Student: The target is the putative Se/S carrier protein-like domain-containing protein from Eubacteriales: MKKTVFVFGTLTYTQRGREALRRRGILTKIIRTPVQYRNGSCGYSLLVINRVDESVEILRAMNIPVQGVYPADLE

The starting nanobody, numbered sequentially along its chain, is: QVQLVESGGGLVQAGGSLRLSCAASGLGSYYPFMGWFRQAPGKEREFVAAITRLGSTDYADSVKGRFTISRDNSKNTQYLQMNSLKPEDTAVYYCAATSNFRPTIAGNIDYWGQGTQVTVSS

Backbone model:
């Protein structure tokens, strides 16, 4: 199972993303954005462990501003 | 090391069709977006189409209704069906892959293919 990080520009957008996914039954964890994926400043991300493709669709459909989607750790 | 290889370009008469393919290899990372850009001589590279892993699409206004992007995740391959081709569609078409959520902007693309020439004669 591959862990994935959804990077956001602000904590507010990260929280909105988590809530949007939670309403669809996708549980995520807010984490500090890993240093290799930071762009500009400190930020927050969602750690997503399943239904990653669905998570992309949900966040796009709700126009929640995600910066990018990256691997979280080694398998 | 992701490698993107385009095929299917060529010469076609106006009103005709072509189908482009792009096979990706070396995928060690998750890439939610694949797509196509094109560049005509003397112009900047412009967005054509993008697709997510589950098939949601976005198209440049100039190609809507004529071009269809699709994706086969089992083969790590995407396709661009180009119908009702016009001379204005003449360009080098580039396959693109990215983790960035704004895949319509060329500066946000992580990997490019080598490009395939499409020429539409009048």
């Amino acid at each position: 199972m591959k862990k994935t990080v959804f990077v956001f520009g602000t904590l507010t957008y990260t929280q909105r993303g988590r809530e949007a996914l939670r309403r669809r039954g996708i549980l995520t964890k807010i984490i500090r954005t890993p240093v290799q994926y930071r762009n500009g400043s400190c930020g927050y991300s969602l750690l997503v462990i399943n239904r990653v493709d669905e998570s992309v669709e949900i966040l796009r459909a709700m126009n929640i501003p995600v910066q990018g989607v990256y691997p979280a750790d080694l398998e | 090391q992701v490698q993107l290889v385009e095929s299917g370009g060529g010469l076609v008469q106006a009103g005709g069709s072509l189908r482009l393919s792009c096979a990706a290899s070396g995928l060690g990372s998750y890439y939610p977006f694949m797509g196509w850009f094109r560049q005509a001589p003397g112009k900047e590279r412009e967005f054509v189409a993008a697709i997510t892993r589950l098939g949601s699409t976005d198209y440049a206004d100039s190609v809507k209704g004529r071009f269809t992007i699709s994706r086969d995740n089992s083969k790590n391959t995407q396709y661009l069906q180009m119908n009702s081709l016009k001379p204005e569609d003449t360009a080098v078409y580039y396959c693109a892959a990215t983790s960035n959520f704004r895949p319509t902007i060329a500066g946000n693309i992580d990997y490019w293919g080598q490009g395939t020439q499409v020429t539409v004669s009048s």

Tutor: All structures and binding outcomes here are computational estimates, and none has been measured.

Student: In the binder's CDR2, L54 rests against target D53, E54 and E57, and S56 hydrogen-bonds to E57. Does predicted binding survive L54Q+S56Y intact?

Tutor: No, it weakens sharply, and no reliable pose emerges. Losing leucine's packing or crowding the serine site with a ring could each be responsible.

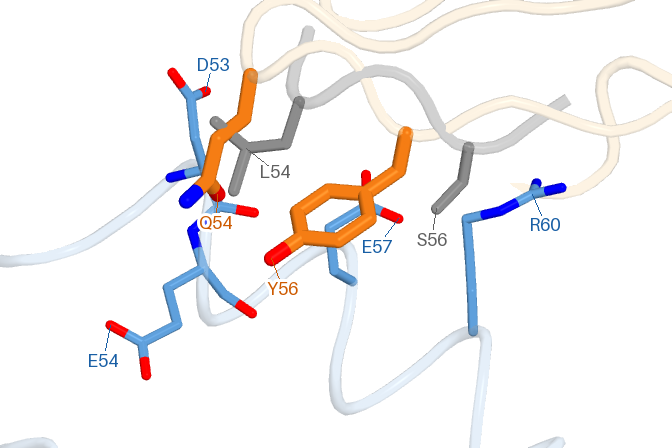
L54Q+S56Y near target D53, E54, E57 and R60, with old side chains gray, new ones orange and target residues blue. Only one of the repeated predictions is pictured each time, with dashes for its possible hydrogen bonds; the discussion ignores those that don't recur across predictions.

Student: Binder F33 leans on target R60, and N100 grazes Q67 and G68. F101 nestles among V56, L59, R60, V66 and V69, pairing its backbone with Q67. Is F33P+N100T+F101H an upgrade on the starting design?

Tutor: No, it's a large predicted downgrade, with no trustworthy placement. Histidine may be too polar for that greasy patch, though proline could also distort CDR1.

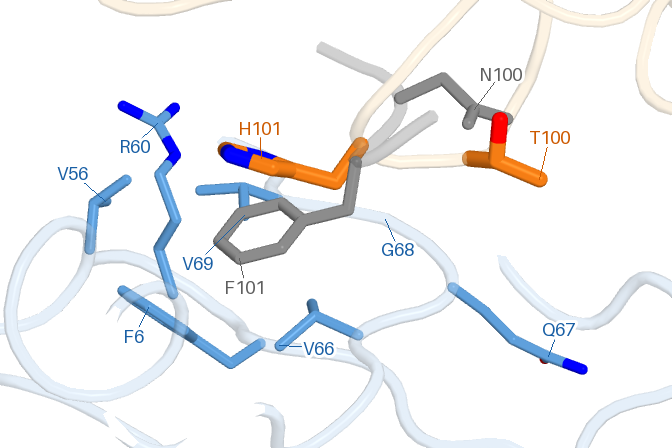
F101H and N100T beside target F6, V56, R60 and V66 through V69.

Student: Binder S99 hydrogen-bonds to the backbone of target V69 and touches Y70. Characterise the effect of F33S+S99A+N100T, which also revisits the residues beside R60 and Q67.

Tutor: Strongly unfavourable: predicted binding suffers, and the pose is uncertain. Removing both the ring at 33 and the hydroxyl at 99 plausibly costs contacts, but the mutations can't be judged separately.

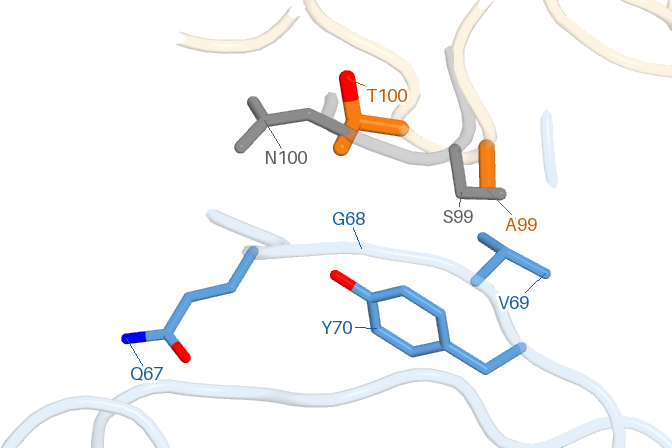
S99A and N100T, laid onto the earlier pose, near target Q67 through Y70.

Student: Binder Y30 contacts target V52, D53 and V69, hydrogen-bonding to D53, while D58 only brushes R60. Does Y30K+D58F hold on more tightly?

Tutor: Seemingly not; its modelled grip loosens greatly. K30 touches P71 instead, and F58 lies against R60. Despite some new hydrogen bonds, S99 loses its backbone pairing with V69, so the mutant may sit less well along that target strand.

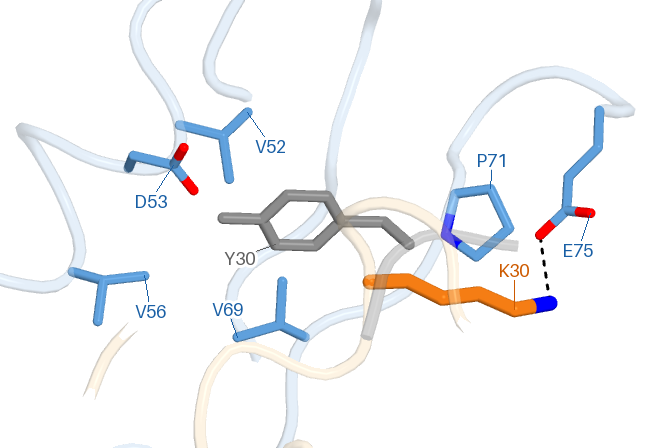
Y30K among target V52, D53, V56, V69, P71 and E75.

Student: Binder P32 sits on target V56, F33 on R60, and L54 on D53, E54 and E57. What's the binding outcome of P32D+F33E+L54S?

Tutor: A steep predicted reduction, without a dependable pose. Three hydrophobic side chains disappear, and the added acids may be repelled by this acidic target helix.

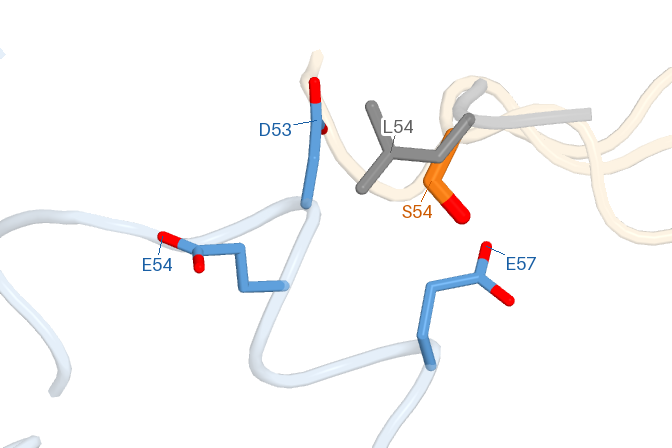
L54S, laid onto the earlier pose, beside target D53, E54 and E57.

Student: T57, in the binder's CDR2, has no consistent target contact. Does binding survive T57A intact?

Tutor: Yes, essentially intact in the prediction. Alanine makes no lasting contact either, which probably explains it. The starting design remains the current lead.

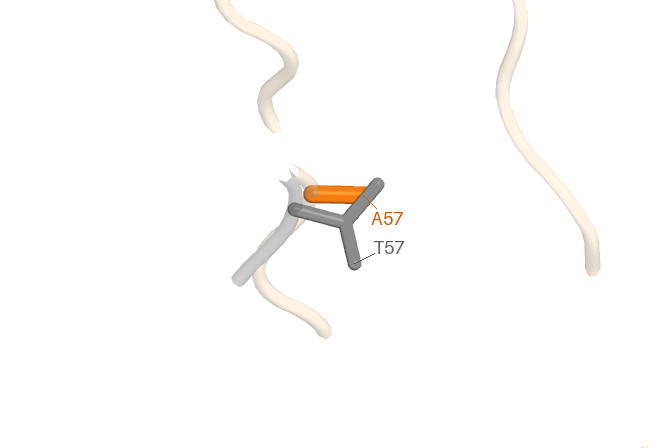
T57A, with no target residue close enough to draw.

Student: Binder R53 forms a salt bridge with target D53, S56 bonds to E57, and F101 fills the hydrophobic patch. Is R53L+S56V+F101Q an upgrade?

Tutor: No, it's a severe predicted downgrade, and no convincing complex forms. The chemistry looks mismatched throughout: nonpolar groups replace partners for target acids, and a polar amide replaces the ring.

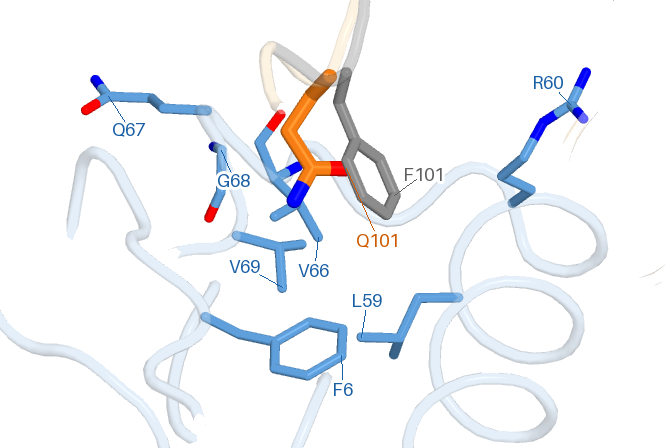
F101Q, laid onto the earlier pose, near target F6, L59, R60 and V66 through V69.

Student: Characterise S99Y, at the CDR3 serine that bonds to target V69 and touches Y70.

Tutor: Neutral: predicted binding is about the same. Tyrosine keeps the backbone pairing and covers V69, Y70 and P71. That may merely offset the lost side-chain hydrogen bond and the contacts binder Y30 and P32 give up.

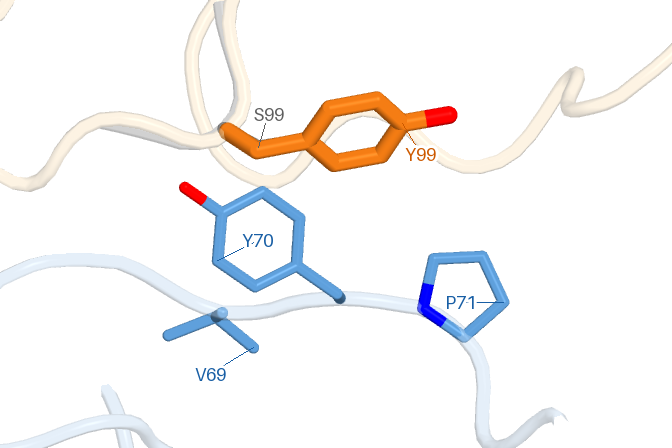
S99Y beside target V69, Y70 and P71.

Student: Does S99L+N100Q, changing that serine and its neighbour near target Q67 and G68, hold on more tightly?

Tutor: Seemingly not; its modelled grip stays similar. L99 keeps the backbone pairing and lies on V69 and Y70, while Q100 only skims the strand. Bulk at 99 appears tolerated but unrewarded.

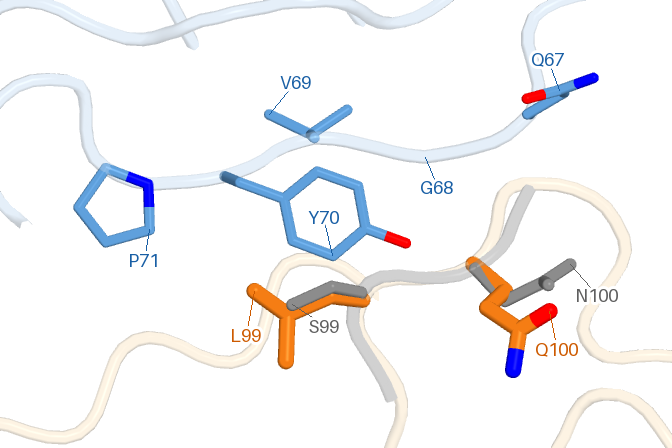
S99L+N100Q along target Q67 through P71.

Student: Binder Y30 contacts target V52, D53 and V69. T52 hydrogen-bonds to E57 and touches R60. What's the outcome of Y30M+T52Q?

Tutor: A large reduction in predicted binding, with the pose unresolved. Methionine lacks tyrosine's ring and hydroxyl, and glutamine may be too long for threonine's place. Either could matter.

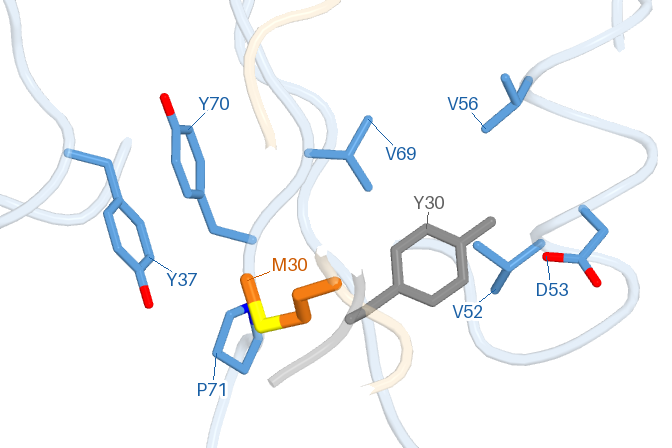
Y30M, laid onto the earlier pose, near target V52, D53, V56 and V69 through P71.

Student: Does binding survive S99N+D110N intact? Binder S99 bonds to target V69, while D110, also in CDR3, has no regular contact.

Tutor: Yes, and it is predicted to improve, so this becomes the current lead. N99 holds V69's backbone through both its main chain and its side chain, and N110 stays uninvolved. Binder Y30 gains contact with target V56, and F101 with F6. The amide may seat the loop better, though removing a negative charge could also help.

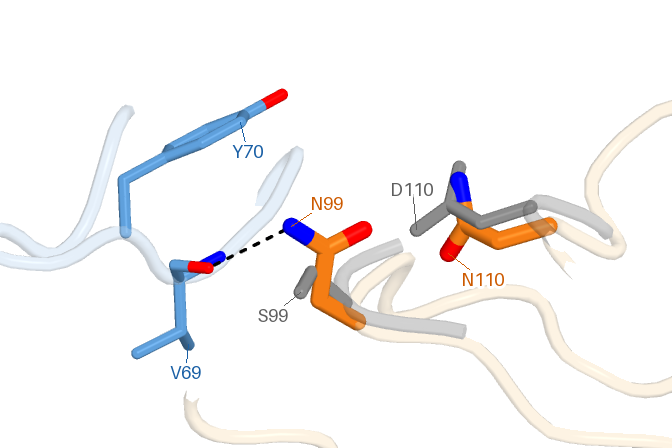
S99N+D110N, with target V69 and Y70.

Student: Is T52N an upgrade on the current lead? That binder threonine bonds to target E57 and packs against E57 and R60.

Tutor: No, it's a major predicted downgrade. Asparagine keeps the hydrogen bond but loses the packing, and binder F101 shifts, releasing Q67's backbone. Threonine's compact, branched shape seems to matter beyond its hydrogen bond.

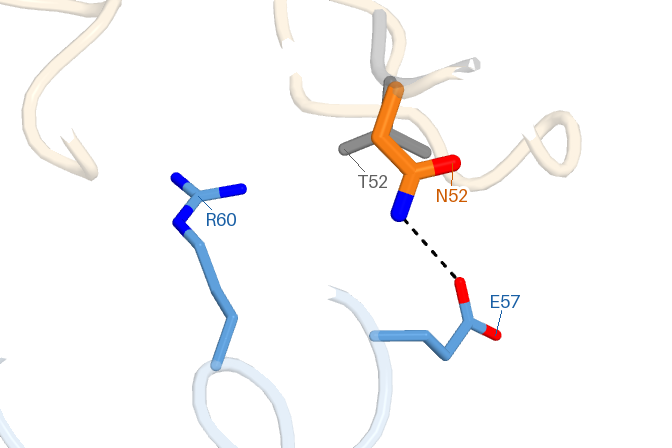
T52N beside target E57 and R60.

Student: Characterise S29D, in the binder's CDR1, where serine hardly reaches target P71.

Tutor: Favourable: predicted binding improves, making this the current lead. D29 forms a salt bridge with target K2. Binder Y30 leaves V52 and D53 for T4, Y70 and P71. The charge pair, the repositioned ring, or both may explain the gain.

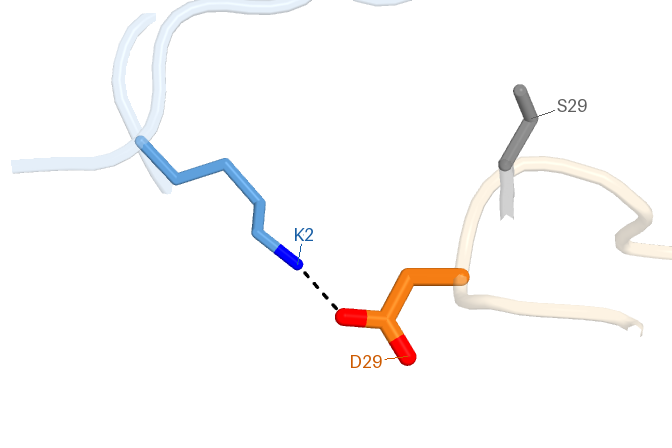
S29D near target K2, with the old binder laid onto the new pose.

Student: Binder P32 rests on target V56, and N100 now hydrogen-bonds to Q67's backbone. Does P32V+N100T hold on more tightly?

Tutor: Seemingly not; its modelled grip loosens. V32 contacts V69 instead, and T100 touches Q67 without the bond. Binder D58 gains a salt bridge to R60, but D29 loses its bridge to K2. Perhaps proline's rigidity helps position CDR1, though it isn't changed alone.

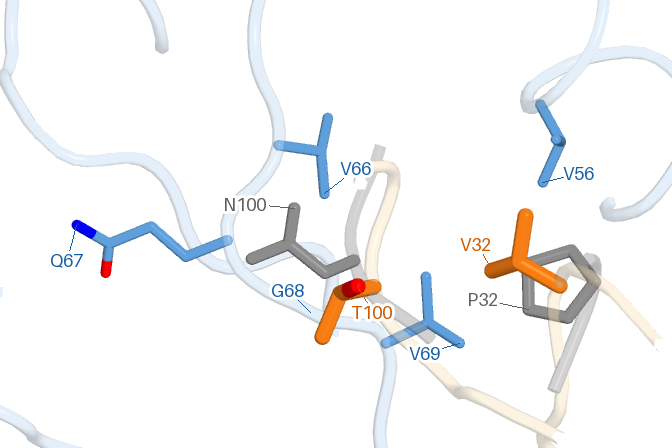
P32V+N100T near target V56 and V66 through V69.

Student: In the current lead, binder G28 and D58 make no stable contact, and N100 bonds to target Q67. What's the outcome of G28P+D58E+N100T?

Tutor: A predicted improvement, and it becomes the current lead. E58 forms a salt bridge with target R60, plausibly thanks to its longer reach. P28 stays off the target but might stiffen CDR1, and T100 only grazes V66 through G68. No single mutation can claim the gain, but N100's hydrogen bond seems dispensable here.

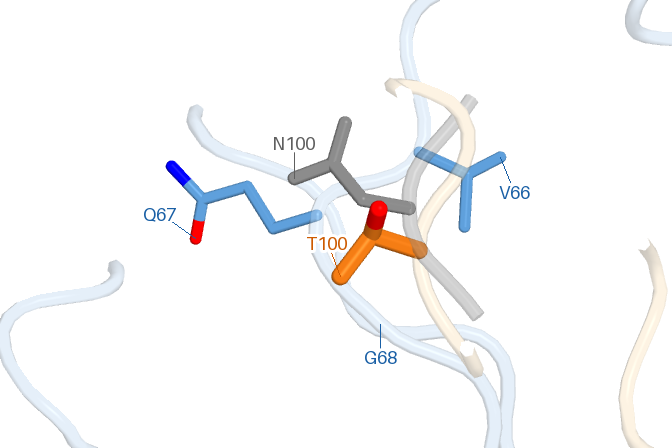
N100T beside target V66, Q67 and G68.

Student: Binder D29 now only brushes target K2 and D53. F101 packs against V56, L59, R60 and V66, pairing with V66's backbone. Does binding survive D29G+F101G intact?

Tutor: No, it is predicted to weaken drastically. G29 has no steady contact, and G101 keeps the backbone bond but none of the packing. Binder Y30 returns to V52 and D53. The vacated hydrophobic patch is the likelier cause, though both glycines could loosen their loops.

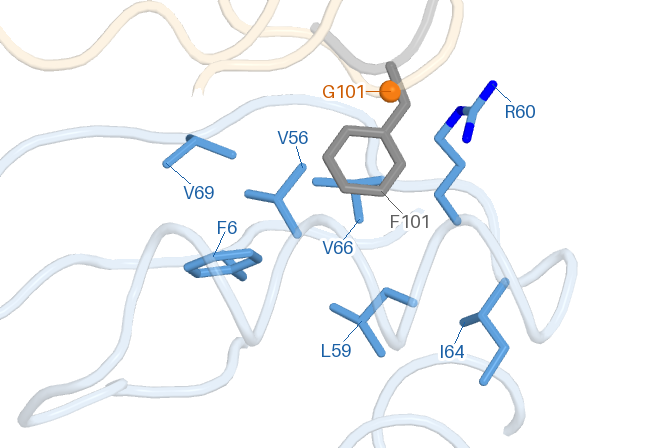
F101G amid target F6, V56, L59, R60, I64, V66 and V69.

Student: Binder N99 grips target V69's backbone with its main chain and side chain. Is reverting it, N99S, an upgrade?

Tutor: No, it's a large predicted downgrade. Serine keeps the backbone pairing and touches Y70, but the side-chain bond goes. Binder Y30 leaves Y70 and P71, and F101 loses its backbone bond to V66. This isolates asparagine's value in the current lead, where it probably steadies the whole strand contact.

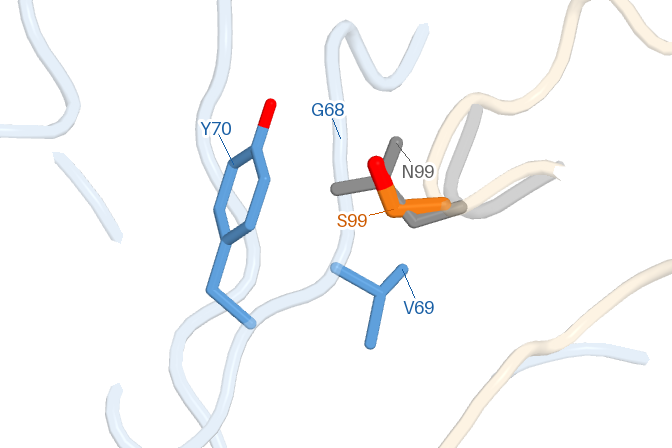
N99S beside target G68, V69 and Y70.

Student: Characterise L54K, where the binder's leucine lies across target D53, E54 and E57.

Tutor: Strongly unfavourable: predicted binding suffers. Lysine touches D53 and E57 but forms no salt bridge and loses E54. Again binder Y30 shifts and F101's bond to V66 goes. Despite the surrounding acids, this spot seems to favour leucine's nonpolar shape against their carbon portions.

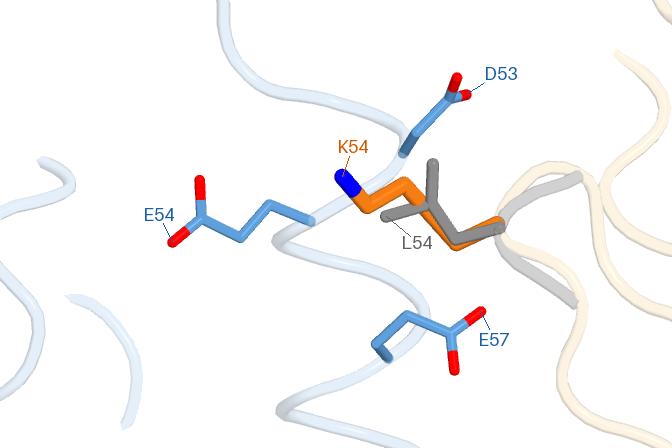
L54K beside target D53, E54 and E57.

Student: Which design comes out best overall?

Tutor: The one carrying G28P+S29D+D58E+S99N+N100T+D110N, with a confidently modelled interface and far better predicted binding than the start: QVQLVESGGGLVQAGGSLRLSCAASGLPDYYPFMGWFRQAPGKEREFVAAITRLGSTEYADSVKGRFTISRDNSKNTQYLQMNSLKPEDTAVYYCAATNTFRPTIAGNINYWGQGTQVTVSS

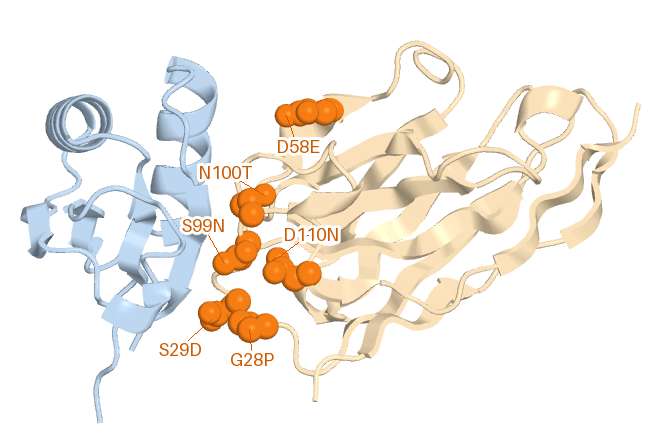
The final complex, target pale blue and binder pale orange, with side chains that differ from the start as orange spheres.

Student: So what does this target want from a binder?

Tutor: The predictions favour a binder spanning the target's helix and the neighbouring strand. In CDR3, they favour asparagine at 99 to bond with target V69, and phenylalanine at 101 against V56, L59, R60 and V66. Every mutant replacing F101 does badly, though each has other mutations too.

Along the helix, they favour compact T52 and S56 bonding to target E57, R53 pairing with D53, and nonpolar L54. The best design also sets F33 and E58 against target R60, P32 against V56 and V69, and Y30 against V69 through P71. An acid at binder 29, near target K2, helps, although its salt bridge doesn't persist. Binder position 57 tolerates alanine.

They argue against stripping the aromatic rings, swapping T52 for an amide, returning 99 to serine, or putting lysine at 54 simply because acids are nearby.